Engineer: The target is 7551_t:CDS:1 from Funneliformis, possibly just one domain of it: MDPEYVNRIQPPPIPPVITAIDLLPARASMRATDINHLKIKYFNGEKAYYVACKRQRDLQGLGSLPQTIVSLTASKLWNSEPKNVKQAYIDMAQQAYETYQQRYIALYQRRI
The starting design is a 76-residue minibinder: MTAEQIKELIRSVAAAQETAGRLHAESLEAVEAAGGEDEEEQRLDVEDFFEEVSDDLAMAWMSLGTALLKQEAKEQ
What does the site look like?

Analyst: It is mostly helical. The target offers basic side chains such as Arg27, Arg31, Lys41 and Lys47, aromatics such as Tyr50 and Trp78, and a largely polar stretch from Gln67 to Asn79. All structures and binding effects here come from computation, not measurement. The starting design, our first working design, has no reliably predicted placement on the target.

Engineer: The first round is Ala58Asn, in the binder's second helix, with no known contacts to lose. Does it reduce the predicted affinity?

Analyst: Yes, it reduces it. The variant has no reliable placement either, so contacts cannot explain the drop.

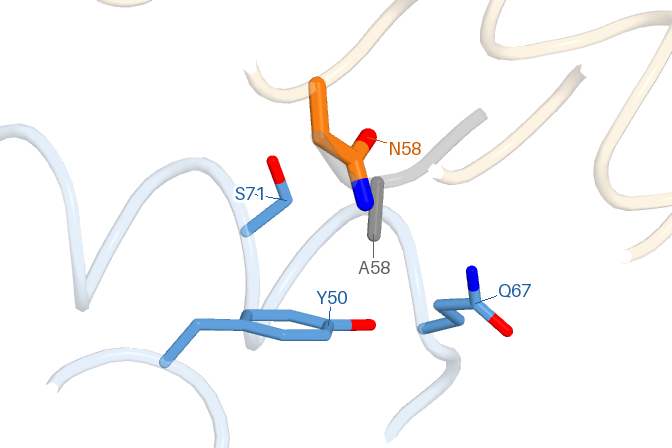
Ala58Asn with target Tyr50, Gln67 and Ser71, showing the old side chain in gray, the new one in orange and target residues in blue. Only one of the repeated predictions is pictured each time, with dashes for its possible hydrogen bonds; a bond that most other predictions lack is treated as absent in the text.

Engineer: Ser54, on the same binder helix, also has no assigned partner. Does Ser54His strengthen or weaken the modelled complex?

Analyst: It does neither, to any clear degree. The binding mode remains uncertain, and the serine stays.

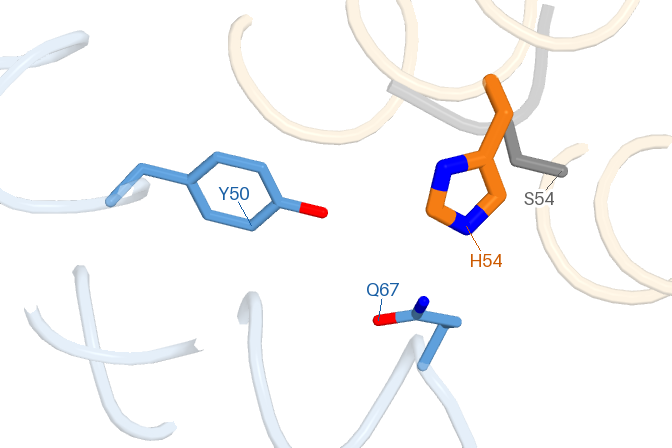
Ser54His with target Tyr50 and Gln67.

Engineer: Gln17 is in the binder's first helix, again without defined contacts. Can the Gln17Tyr variant out-bind the working design in the predictions?

Analyst: No, it roughly ties. The aromatic ring brings no settled pose and is not kept.

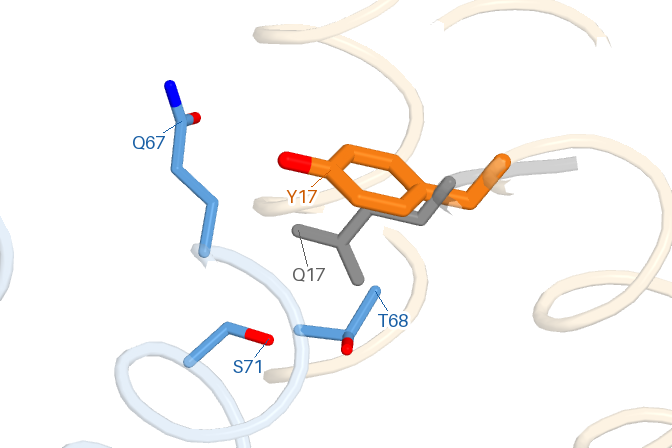
Gln17Tyr with target Gln67, Thr68 and Ser71.

Engineer: The same glutamine now becomes aspartate. Summarise the predicted binding consequence of Gln17Asp.

Analyst: Enhanced binding, and this becomes the working design. A credible pose appears, with binder Asp17 hydrogen bonding to target Gln67 and resting against target Thr68. A short hydrogen-bond acceptor may suit this polar patch better than the longer glutamine or bulky tyrosine.

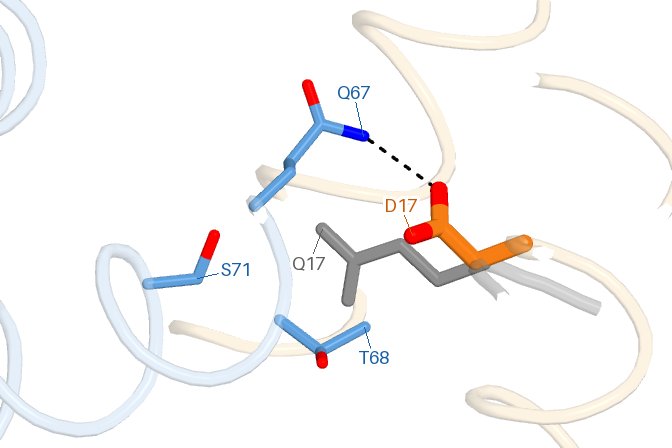
Gln17Asp with target Gln67, Thr68 and Ser71.

Engineer: Binder Ala14, a helical turn away, just grazes target Thr68. Is Ala14Asn expected to increase affinity?

Analyst: No, a decrease is expected, so alanine stays. The pose becomes uncertain again. Perhaps there is little room beside that threonine, and asparagine also favors helices less than alanine does.

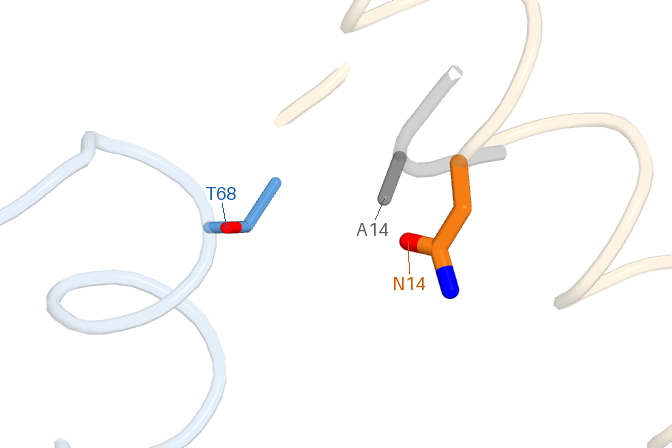
Ala14Asn with target Thr68.

Engineer: Met62, in the binder's second helix, lies against target Glu46, Ala74, Ser75 and Trp78. Does Met62Phe reduce the predicted affinity?

Analyst: No, it raises it greatly, and the working design takes it on. The ring keeps those partners and adds target Tyr50. Elsewhere, binder Leu44 meets target Arg27, while binder Glu51 contacts target Pro25 and hydrogen bonds to the backbone of target Ala26. A rigid, nonpolar ring probably fills the space between the target's aromatics and helps seat the whole helix.

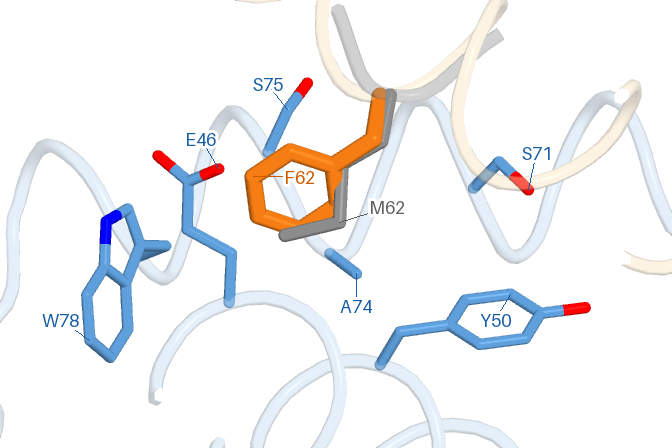
Met62Phe with target Glu46, Tyr50, Ser71, Ala74, Ser75 and Trp78.

Engineer: Earlier in that helix, binder Asp45 forms a salt bridge with target Arg27. Does Asp45Phe strengthen or weaken the modelled complex?

Analyst: It strengthens it and is carried forward. Yet the new ring only brushes the arginine, binder Glu41 and Leu44 lose their hold on it too, and binder Glu51 stops packing against target Ala26. The backbone of binder Phe62 does gain a hydrogen bond to target Ser71, but the contacts do not really explain the improvement.

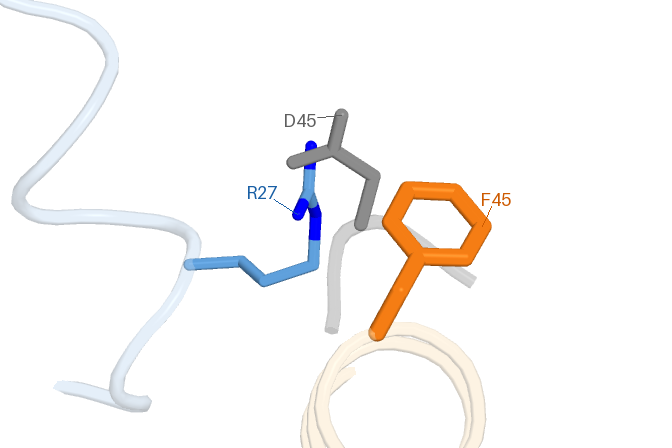
Asp45Phe with target Arg27.

Engineer: Binder Glu52 touches target Pro25 and pairs with the charge of target Arg31. Is the Glu52Phe variant predicted to out-bind the working design?

Analyst: No, it falls short, so glutamate stays. The ring lies against target Pro25, Ala28 and Arg31 but cannot form a salt bridge. The added packing apparently does not repay the lost charge pair.

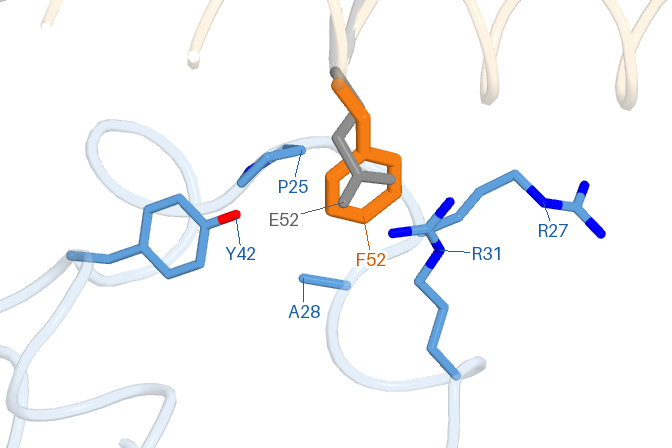
Glu52Phe with target Pro25, Arg27, Ala28, Arg31 and Tyr42.

Engineer: Binder Asp56 makes a salt bridge to target Lys41. Summarise the computed binding consequence of Asp56Phe.

Analyst: Reduced binding, and the substitution is dropped. The phenylalanine makes only a glancing contact with target Tyr42, so the binder seems to give up a useful electrostatic attraction for very little.

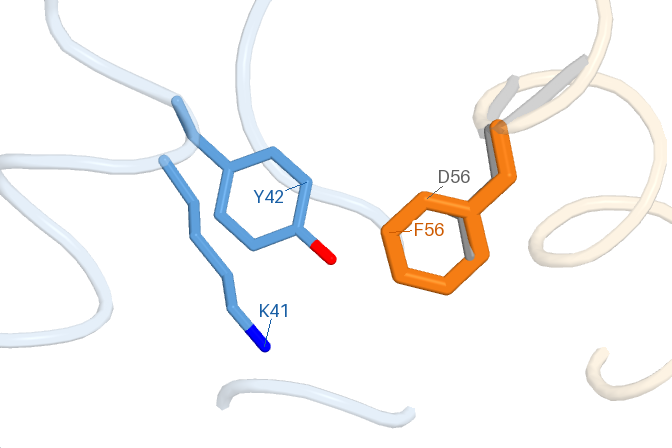
Asp56Phe with target Lys41 and Tyr42.

Engineer: Binder Ala58 now sits against target Tyr50 and Gln67, with its backbone hydrogen bonded to target Ser71. Is Ala58Met expected to increase affinity?

Analyst: No, a large decrease is expected. Methionine keeps those contacts, also presses on target Thr68 and Ser71, and binder Thr66 picks up packing with target Asn79. However, binder Ser54 loses its backbone hydrogen bond to target Gln67, and binder Trp61 comes away from that glutamine. Since asparagine also fares worse here, the likely issue is size, with a longer side chain wedging into a close approach. Alanine remains.

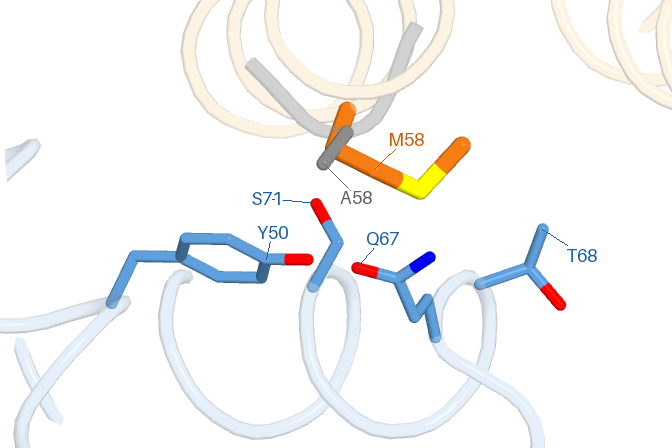
Ala58Met with target Tyr50, Gln67, Thr68 and Ser71.

Engineer: Binder Phe62 contacts target Glu46, Tyr50, Ala74, Ser75 and Trp78, and its backbone bonds to target Ser71. Does the reversal Phe62Met reduce the predicted affinity?

Analyst: Yes, it reduces it sharply, so phenylalanine stays. Methionine retains most partners and packs against target Ser71, but loses target Trp78, and the backbone bond moves to target Ser75. Binder Asp17 regains a hydrogen bond to target Gln67, which is not enough. In neither design does methionine reach both of the target's aromatics, which may be its weakness.

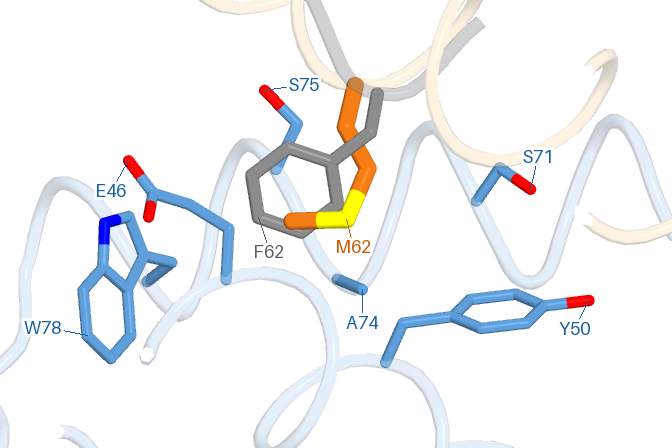
Phe62Met with target Glu46, Tyr50, Ser71, Ala74, Ser75 and Trp78.

Engineer: Back to binder Asp56 and its salt bridge with target Lys41. Does Asp56Gln strengthen or weaken the predicted complex?

Analyst: It weakens it, and aspartate is retained. Glutamine still touches the lysine, and binder Glu51 recovers contact with target Ala26, but the charge pair is gone. With both a polar and an aromatic neutral replacement falling behind, the negative charge is probably what matters.

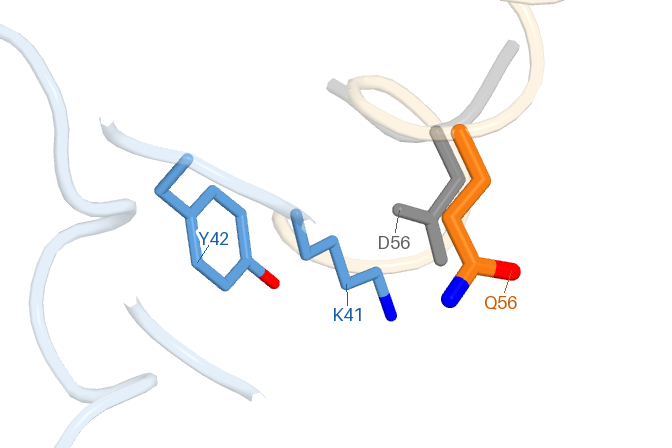
Asp56Gln with target Lys41 and Tyr42.

Engineer: Binder Met59 nestles against target Glu46, Lys47 and Tyr50. Can the Met59Phe variant out-bind the working design in the predictions?

Analyst: No, it falls far short and is set aside. Phenylalanine has the same partners, so the contacts alone give no explanation. Possibly a flexible chain adapts to this spot in a way that a broad, rigid ring cannot.

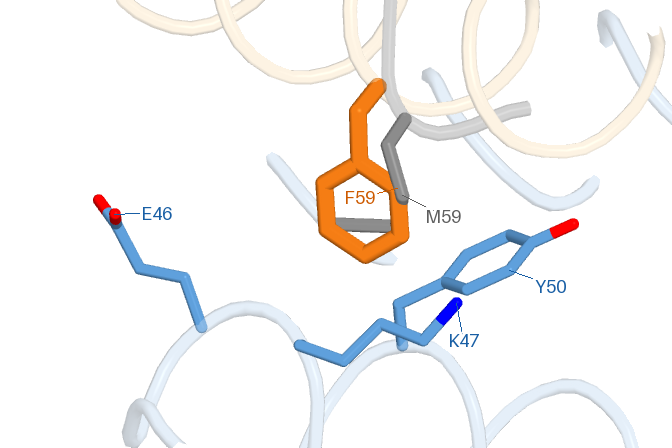
Met59Phe with target Glu46, Lys47 and Tyr50.

Engineer: Binder Trp61, also in the second helix, leans on target Gln67 and Thr68. Summarise the predicted binding consequence of Trp61Ala.

Analyst: Enhanced binding, so it enters the working design. The alanine only skims target Thr68, Ser71 and Leu72, and binder Phe62 loses its backbone bond to target Ser71. But in the binder's first helix, Ala14 now packs against target Thr68 and Asp17 hydrogen bonds to target Gln67. Removing the bulky indole plausibly lets that helix settle closer.

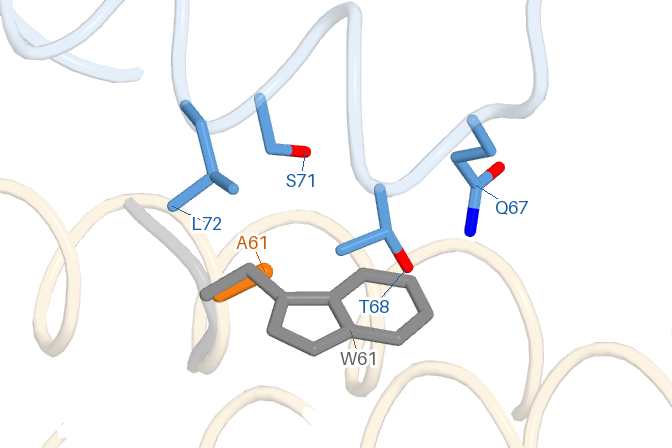
Trp61Ala with target Gln67, Thr68, Ser71 and Leu72.

Engineer: Binder Phe62 still sits among target Glu46, Tyr50, Ala74, Ser75 and Trp78. Is Phe62His expected to increase affinity?

Analyst: No, a decrease is expected, and it is not adopted. Histidine keeps target Glu46, Ala74 and Ser75 but reaches neither Tyr50 nor Trp78, and binder Thr66 loses its hydrogen bond to target Asn79. A smaller, more polar ring seems unable to span the pocket.

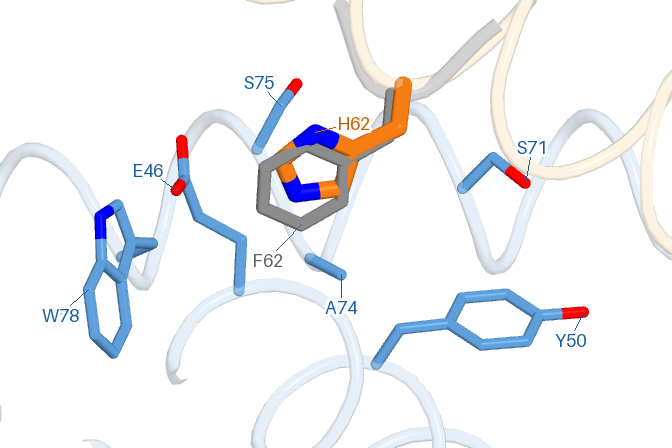
Phe62His with target Glu46, Tyr50, Ser71, Ala74, Ser75 and Trp78.

Engineer: Binder Phe45 has only a light touch on target Arg27. Does Phe45Trp reduce the predicted affinity?

Analyst: No, it leaves it about as is. Tryptophan's contact with the arginine is just as marginal, suggesting that extra ring area has little to do at this edge. The working design keeps phenylalanine.

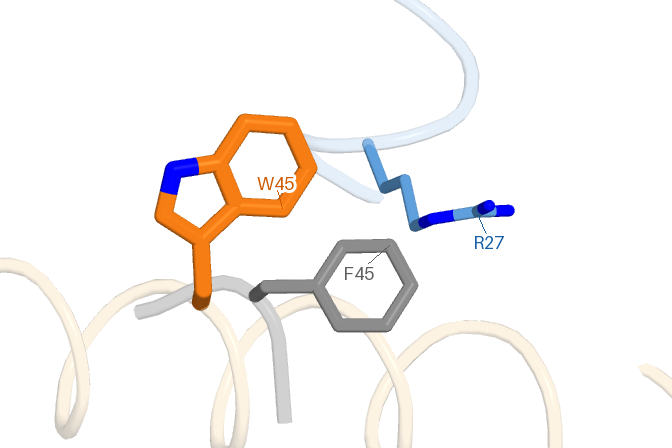
Phe45Trp with target Arg27.

Engineer: Now take binder Phe62 again, packed against target Glu46, Tyr50, Ala74, Ser75 and Trp78. Does Phe62Arg strengthen or weaken the modelled complex?

Analyst: It weakens it greatly, so phenylalanine remains. Arginine touches just target Tyr50 and Ser71, with no salt bridge to target Glu46. Its neighbors rearrange too: binder Met59 trades target Lys47 and Tyr50 for Lys41, and binder Asp55 leaves target Pro25. Binder Asp56 gains a hydrogen bond to target Tyr42, and binder Ala61 packs against target Thr68. The long, charged side chain probably fits the pocket poorly and shifts the helix.

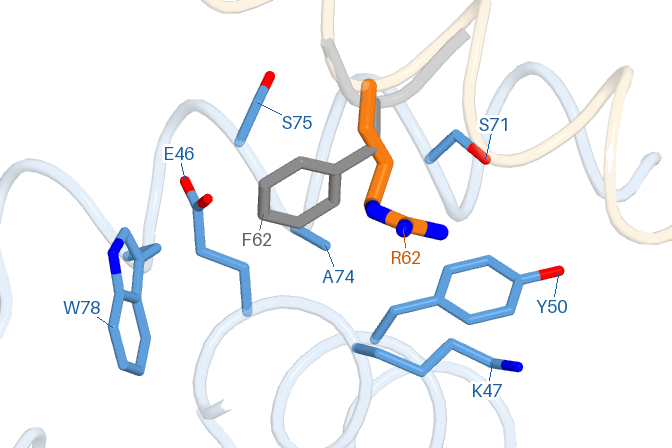
Phe62Arg with target Glu46, Lys47, Tyr50, Ser71, Ala74, Ser75 and Trp78.

Engineer: Which design comes out best overall?

Analyst: The one carrying Gln17Asp/Asp45Phe/Trp61Ala/Met62Phe. It is predicted to bind far better than the start, with a confidently modelled interface. Its sequence is: MTAEQIKELIRSVAAADETAGRLHAESLEAVEAAGGEDEEEQRLFVEDFFEEVSDDLAMAAFSLGTALLKQEAKEQ

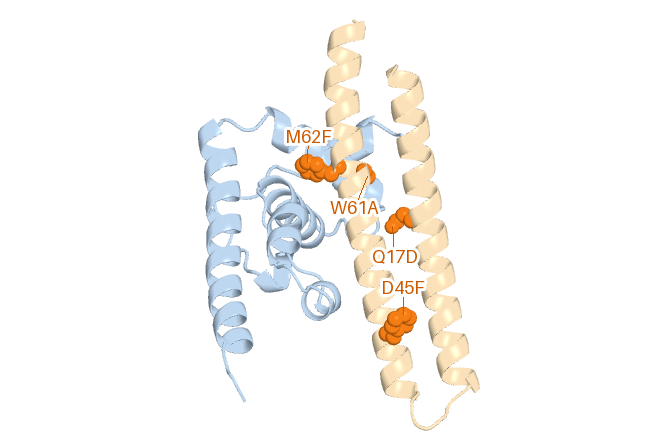
The whole final complex, with the target in pale blue, the binder in pale orange and side chains that differ from the start as orange spheres.

Engineer: What does this target want from a binder?

Analyst: The predictions favor a helix anchored by phenylalanine at binder position 62, spanning target Tyr50 and Trp78, with flexible methionine beside it at 59. They favor alanine at binder positions 14, 58 and 61, facing the target helix that carries Gln67, Thr68 and Ser71, and a short acceptor, aspartate, at 17 to bond with target Gln67.

Acidic side chains are preferred at binder positions 52 and 56, opposite target Arg31 and Lys41. Binder Asp55 similarly pairs with target Lys47, and binder Ile10, Thr66 and Leu69 extend the interface to target Leu72, Lys76 and Asn79, though no round tests those positions. Not every charge pair is favored: at binder position 45, an aromatic does better than aspartate, for unclear reasons.

The predictions argue against bulk at binder positions 14, 58 and 61, phenylalanine at 59, neutral replacements at 52 and 56, and flexible, polar or charged substitutes for the ring at 62.